# Reading a heavy and light chain interface on a mobile element protein, one variant at a time

The target is a mobile element protein from Pseudomonadota, and the sequence shown may be only one domain of it. The binder is an antibody Fv with a heavy and a light variable domain.

Target sequence: MDNATLIGIDLGKHTFHLHGQDSKGKAVFRKKLSRKQLIEFFSIFHACTIVMEACAGLHYMARKLATFGHMVNLISPQFVRPFVK

Starting design: VH: DVQLQESGPSLVKPSQTLSLTCSVTGDSVSDSFWSWIRKFPGNRLEYMGYVFFDGDTYYNPSLKSRISITRDTSKNQYYLDLNSVTTEDTATYYCANGVPEYWGQGTLVTVSA VL: DIVLTQSPATLSVTPGNSVSLSCRASQSVRNVLHWYQQKSHESPRLLIKYATESLSGIPSRFRGRGRGTRFRLSINSVETEDFGMYFCQQSLSSPITFGGGTKLEIK

Structure prediction before any mutation:
């Protein structure tokens, strides 16, 4: 978990699906988090690159996560789906 | 409004396991992450590790496989186990939550023959 | 590991005067640096998070500034209750590390 440098975040109906990768692109963890748990996870997790959907209501979350020191990139939902599969 | 309180022995012999309990009120152990931090004589602080609400842990590499942080959600407690202690493990141990924003009162553990 | 170097180790001040405490990181921690106060026989108290964000209930005389590798904690018009140890901490990079502390004492 602590060697992840990139975390893809996919939005489910009421939850967030995290897919962590190391610097070589190897999958190192997956988590399913509520909104509160997402904020708490990234408040302690070491700075990394976050890639998440550019959806309504996620711009605030992206700004929040950036205040913790993460590099947050918003991308089209169709480009986030490969992290899930 | 989160409160944390450490408990456990104040004296541990070398080579034994140091075991501490943190009792939490004002929040659920299953809803956040919970950490252990220690302060050595001479005012040096060391972040030992934490346990997430899903049971995943982070441990400081300096403690390697000697450390274990576990929890009991039914008692709203979490625990520190530090194996194979030496006199260099003498410190004040704190449980903590947040950045950490909330700290326990701390408990001094002396490792001595 | 990211080493945090605090200076001075001890700072003697007369109440009413202002002081500035230094924390220097061995490599950039961006803004992910926090300041704690610890008085004798007390637990650490978080004063400032993310370099500049004051916690609720922290007196406005405490102000944090800095980014990257150089950070300062300012205390305007030191009061007698402010004497004690001050620590900086980074949580940008694993492992999480603390500075060695600055003791603020009465002159």

Residues are numbered sequentially along each chain, so these are not standard antibody numbers. Structures and outcomes alike were computed by a model; nothing here was measured in an assay.

The target's site combines a helix carrying Lys36, Gln37, Glu40, Phe41 and Ile44, strand residues Lys31 to Leu33 and Ala47, and loop residues including Met1, Asp2, His46 and Gly69. It is greasy in the middle, with charge around it. In the starting design, heavy Phe33, Tyr50, Phe52 and Phe53 covered the helix and Leu33, while heavy Asp54 and Asp56 formed salt bridges with target Lys31. On the light chain, Tyr50 sat against target Phe68, Leu92 paired backbone to backbone with Ala47, and Arg30 reached Gly69. Each variant below is compared with the working design of that moment.

## 1. Heavy F52M and light V32L

This variant was predicted to be harmless, ranking level with the working design, which stayed as it was. Heavy Phe52, in CDR-H2, had packed against target Met1, Phe41 and Ile44. Met52 kept Met1 and Phe41, lost Ile44 and picked up Lys31. In CDR-L1, light Leu32 made fuller contact with Phe68 and Gly69 than Val32 had. Both mutations swapped one hydrophobic side chain for another, which probably explains the small effect.

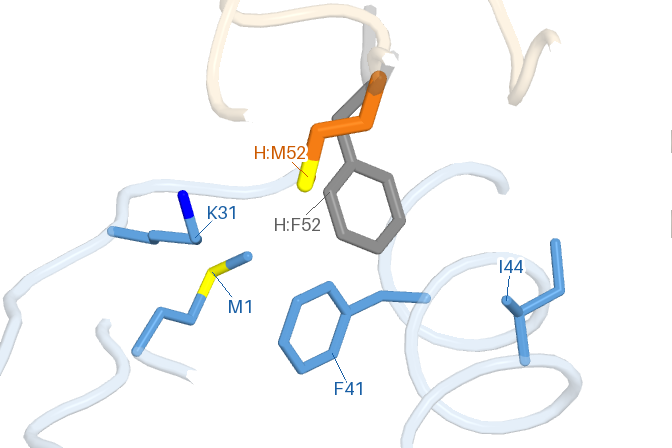
Heavy F52M in close-up, with the old side chain in gray, the new one in orange and target residues Met1, Lys31, Phe41 and Ile44 in blue. The close-ups each come from a single predicted structure, whose polar contacts are dashed; the discussion ignores those that don't recur across predictions.

## 2. Light S94R

The mutation was computed to be neutral, and the working design again carried on unchanged. Light Ser94, in CDR-L3, had made only slight contact with target His46. Arg94 packed against His46 and formed a salt bridge with Asp2, a natural match of opposite charges. That new pair brought no predicted gain, and the contacts don't say why.

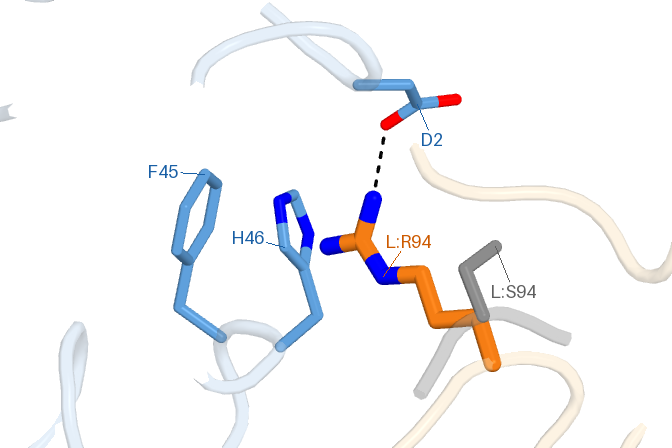
Light S94R in close-up, with target residues Asp2, Phe45 and His46.

## 3. Heavy F33D/F53E and light Y50K

Together these mutations were predicted to be very harmful, so none was kept. The three aromatic residues had packed against Glu40 and Ile44 (heavy Phe33, CDR-H1), Leu33 and Gln37 (heavy Phe53, CDR-H2) and Phe68 (light Tyr50, CDR-L2). The model could not place the variant on the site with confidence, so there are no new contacts to interpret. A likely reason is that charged side chains replaced aromatic ones on greasy ground, though the variant cannot show which mutation mattered most.

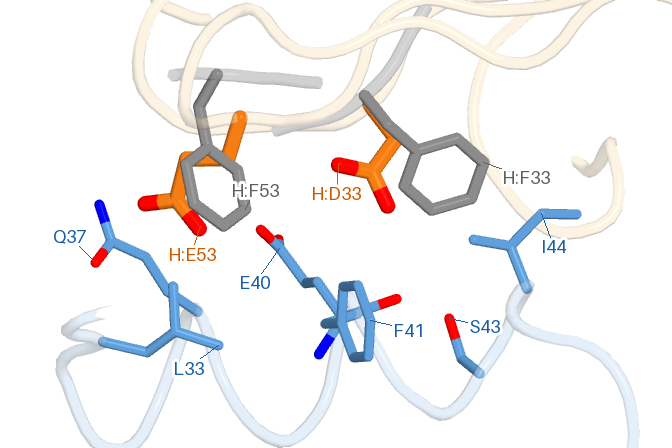
Heavy F33D and F53E, with the variant laid onto the earlier design's pose, beside target residues Leu33, Gln37, Glu40, Phe41, Ser43 and Ile44.

## 4. Heavy F33P and light S93N/S94Q

This variant was expected to help, and all three mutations entered the working design. Heavy Pro33 still packed against target Glu40 and Ile44, as Phe33 had. Light Gln94 packed on His46, and its side chain hydrogen-bonded to the backbone of Ile44, neither of which Ser94 had done. Light Asn93 touched its surroundings only lightly. The polar reach of Gln94 may have contributed, but the three mutations were never separated.

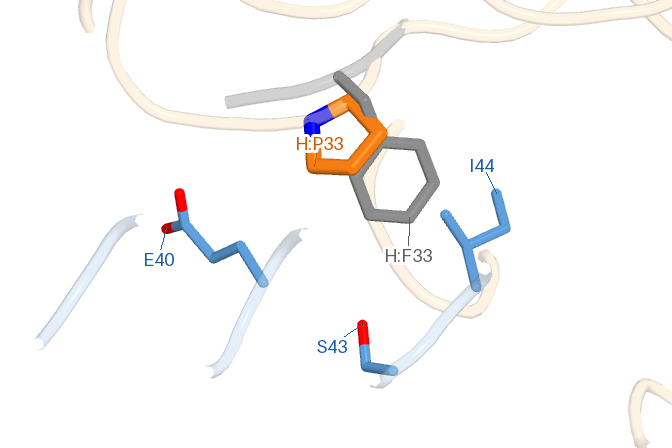
Heavy F33P in close-up, with target residues Glu40, Ser43 and Ile44.

## 5. Light I96Q

On its own, this mutation was computed to be favorable, and Gln96 joined the working design. Light Ile96, in CDR-L3, had packed against target Ile44; Gln96 only grazed it. A hydrogen bond from heavy Ser32 to Glu40 also disappeared. The contacts therefore point the other way from the prediction and leave the gain unexplained.

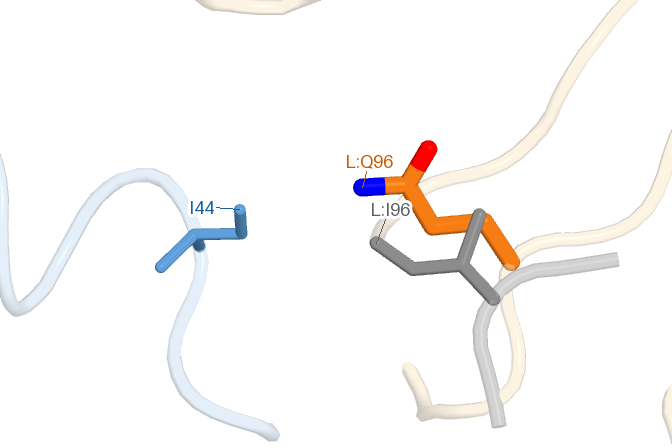
Light I96Q in close-up, with target residue Ile44.

## 6. Heavy F52W and light Y50L/L92N

The combination was predicted to be harmful, and the working design was left alone. Heavy Trp52 actually gained neighbors, touching Lys31, Leu33, Glu40 and Phe41 where Phe52 had packed only on Phe41. On the light chain, Leu50 moved from Phe68 to Thr67, and Asn92 lost the packing and backbone pairing that Leu92 had made with Ala47. Light Gln94 also lost its bond to Ile44. Replacing greasy Leu92 with a polar residue is one plausible cause, but not an isolated one.

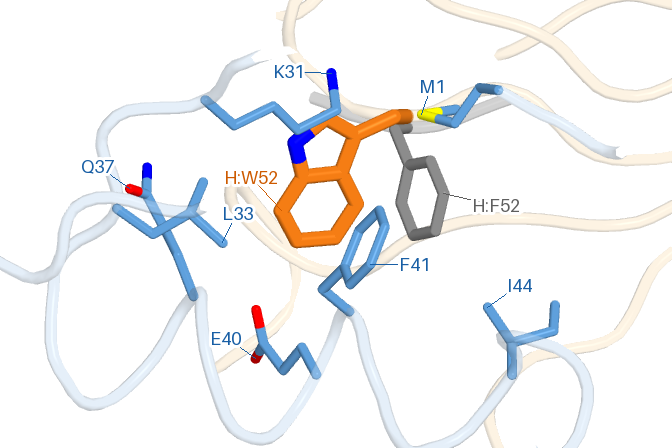
Heavy F52W in close-up, with target residues Met1, Lys31, Leu33, Gln37, Glu40, Phe41 and Ile44.

## 7. Heavy D31E

No real change was predicted here, and Asp31 stayed. This CDR-H1 residue had lightly touched target Lys36, Gln37 and Glu40; Glu31 lightly touched Lys36 and Glu40. The charge was the same and the contacts were weak either way, which fits a harmless mutation.

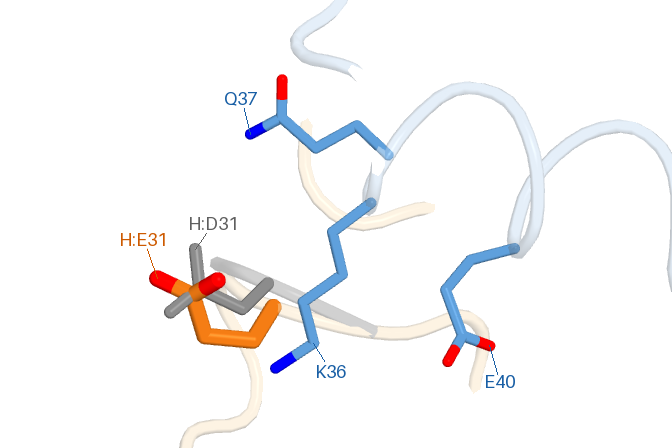
Heavy D31E in close-up, with target residues Lys36, Gln37 and Glu40.

## 8. Heavy D54Q and light R30K

The pair was expected to help, and both mutations were carried forward. Heavy Gln54 gave up the salt bridge Asp54 had made with Lys31 and kept only a light touch. Light Lys30 did what Arg30 had done, packing on Gly69 and hydrogen-bonding to its backbone. Elsewhere, heavy Asp31 gained a hydrogen bond to Gln37. Since heavy Asp56 still paired with Lys31, the second acid there may have been dispensable, but neither mutation was tested alone.

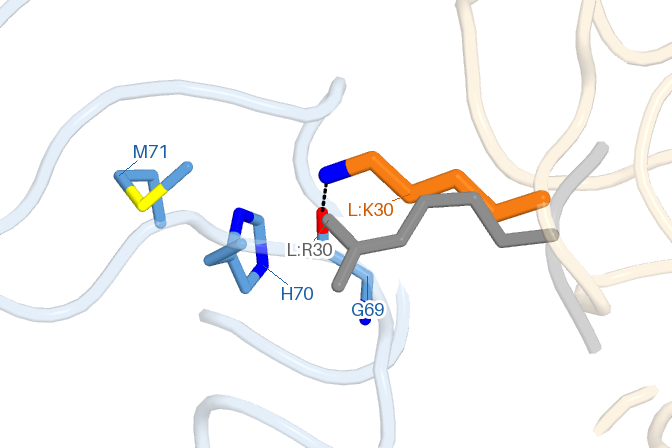
Light R30K in close-up, with target residues Gly69, His70 and Met71.

## 9. Heavy D56I

This mutation was computed to make next to no difference, so Asp56 remained. Asp56, in CDR-H2, had packed on Met1 and held a salt bridge with Lys31. Ile56 lost that salt bridge but packed on Met1, Lys31 and Phe41. Hydrophobic contact may have made up for the lost charge pair.

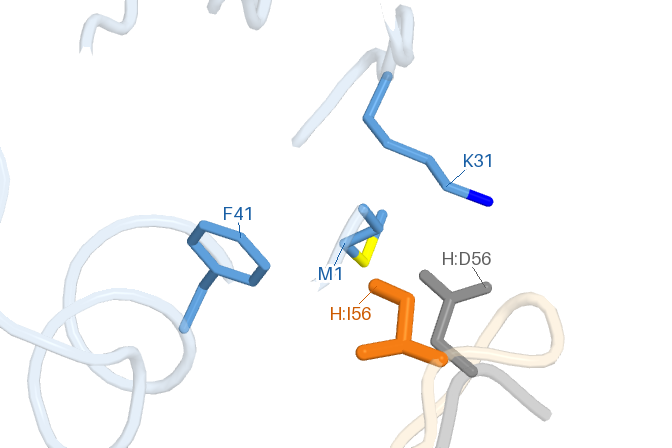
Heavy D56I in close-up, with target residues Met1, Lys31 and Phe41.

## 10. Light Y50W

Although it was a single aromatic swap, this mutation was predicted to be very harmful, and Tyr50 was retained. Tyr50 had by now only lightly touched Thr67 and Phe68, whereas Trp50 packed on Phe68. Heavy Asp31 lost its hydrogen bond to Gln37. Trp is bulkier than Tyr and may have fitted poorly, but the contacts alone don't account for so large a drop.

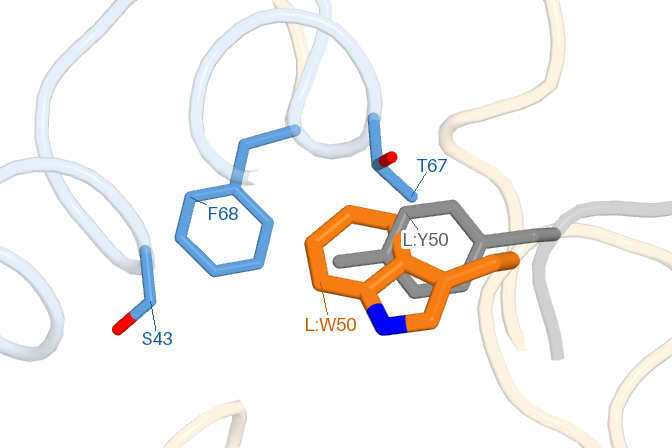
Light Y50W in close-up, with target residues Ser43, Thr67 and Phe68.

## 11. Heavy S32P/F53L and light L92G

The variant was expected to hurt badly, and nothing from it was kept. The whole binder shifted on the target. Heavy Leu53 left Leu33 and Gln37 for Phe29, Lys31 and Phe41, while Pro32 packed on Leu33. Light Gly92 lost both the packing and the backbone pairing with Ala47. Gly has no side chain to fill Leu92's place, a plausible contributor among three untested ones.

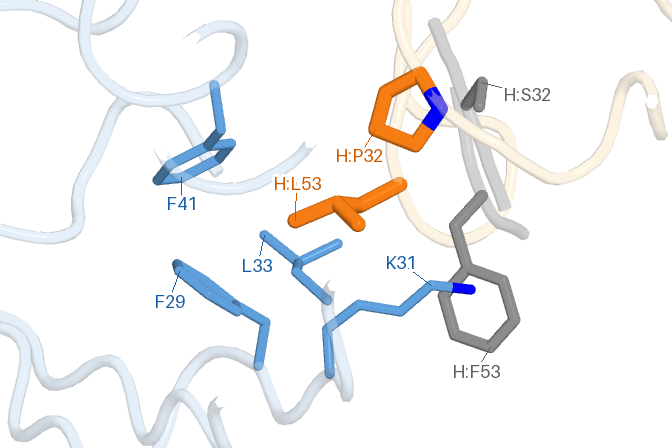
Heavy F53L and S32P, with the old binder laid onto the new pose, beside target residues Phe29, Lys31, Leu33 and Phe41.

## 12. Heavy Y50N and light L92I

Here too the prediction was strongly unfavorable, and the working design stood. Heavy Tyr50, in CDR-H2, had packed on Ile44, which Asn50 merely brushed. Light Ile92 kept every contact of Leu92 with Ala47 and Gly69. Small, polar Asn is a poor partner for Ile44, so Y50N is the likelier culprit, though the two were not separated.

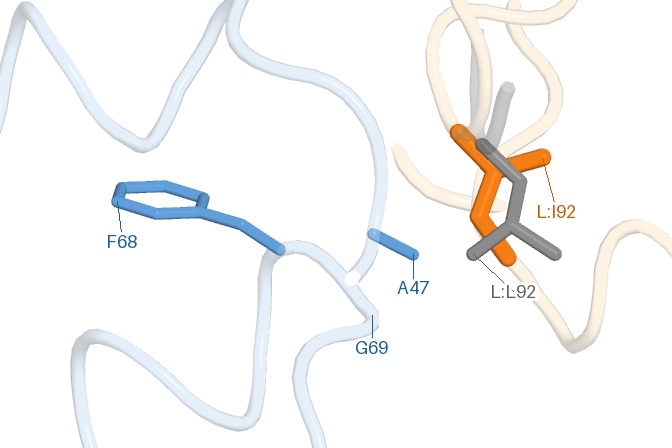
Light L92I in close-up, with target residues Ala47, Phe68 and Gly69.

## 13. Heavy F53L

Alone, this mutation was predicted to be harmless, and Phe53 stayed. Leu53 packed on the same Leu33 and Gln37, although heavy Asp31 lost its hydrogen bond to Gln37. Either hydrophobic side chain seems able to serve here.

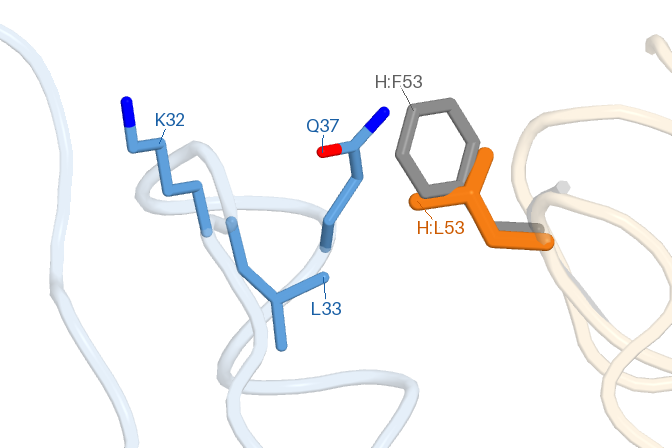
Heavy F53L in close-up, with target residues Lys32, Leu33 and Gln37.

## 14. Heavy S32Y/S35L and light L92W

This variant was computed to be highly unfavorable and was dropped. The model lost confidence in the placement, so no new contacts can be read. Before the change, heavy Ser32 and Ser35 had lightly touched Glu40 and Ile44, and light Leu92 had been anchored at Ala47 and Gly69. All three replacements were much larger, so crowding is a reasonable guess.

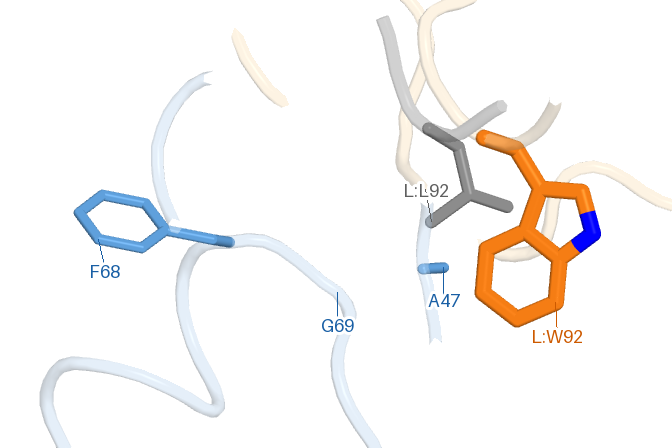
Light L92W in close-up, with target residues Ala47, Phe68 and Gly69.

## 15. Heavy F53L and light L92N

The pair was predicted to be very harmful, and neither mutation was adopted. Heavy Leu53 again held Leu33 and Gln37. Light Asn92 kept the backbone pairing with Ala47 but lost the packing on Ala47 and Gly69. Because F53L alone had been harmless, the added L92N accounts for the predicted loss in this setting, probably through the missing hydrophobic contact.

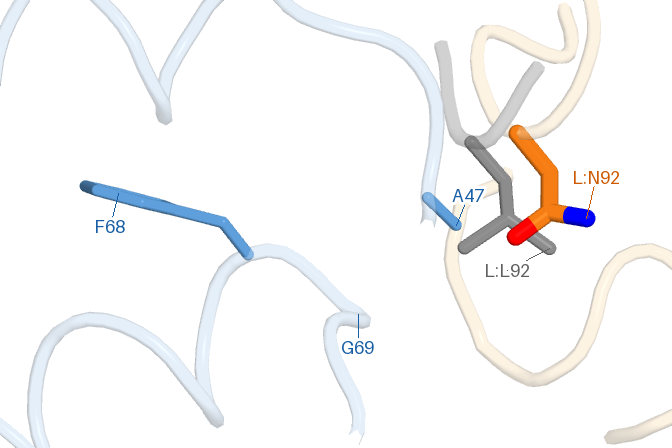
Light L92N in close-up, with target residues Ala47, Phe68 and Gly69.

## The final design

The best design was the one reached in the eighth variant, carrying heavy F33P/D54Q and light R30K/S93N/S94Q/I96Q. It was predicted to be far better than the start, with a confidently modelled interface.

Final design: VH: DVQLQESGPSLVKPSQTLSLTCSVTGDSVSDSPWSWIRKFPGNRLEYMGYVFFQGDTYYNPSLKSRISITRDTSKNQYYLDLNSVTTEDTATYYCANGVPEYWGQGTLVTVSA VL: DIVLTQSPATLSVTPGNSVSLSCRASQSVKNVLHWYQQKSHESPRLLIKYATESLSGIPSRFRGRGRGTRFRLSINSVETEDFGMYFCQQSLNQPQTFGGGTKLEIK

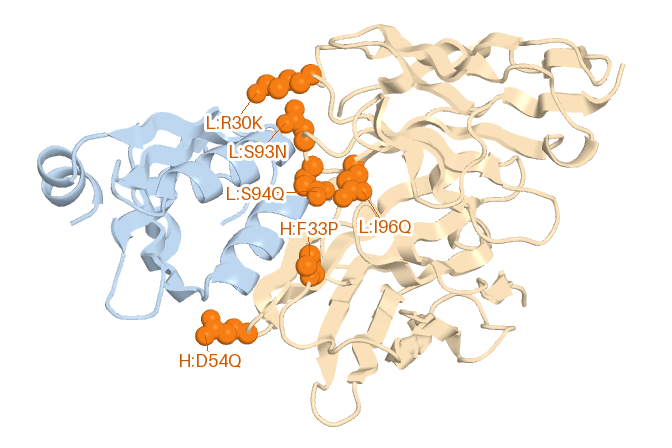
The whole final complex, with the target in pale blue, the binder in pale orange and the side chains that differ from the start as orange spheres.

## What this target wants from a binder

The predictions favor a hydrophobic heavy chain surface over the helix and Leu33. Position 53 accepted Phe or Leu, and position 52 is served by Phe, with Met harmless when tested beside light V32L. Heavy Tyr50 looks worth keeping against Ile44, though Asn was tried only in company. Position 33 worked with Phe or Pro; acids at 33 and 53 appeared only in a failed combination, but are best avoided.

On the light chain, Leu92 is the clearest anchor, packing on Ala47 and Gly69. Asn was costly there, and Gly, Ile and Trp occurred only in poor combinations. Tyr50 should stay, since Trp alone was strongly unfavorable. Polar Gln suited position 96, and Gln94 came with a favorable group.

Charge matters less than it first appears. Heavy Asp56 can pair with Lys31, yet Ile did as well, and a new salt bridge to Asp2 added nothing. The predictions favor protecting the hydrophobic anchors before adding charges at the rim.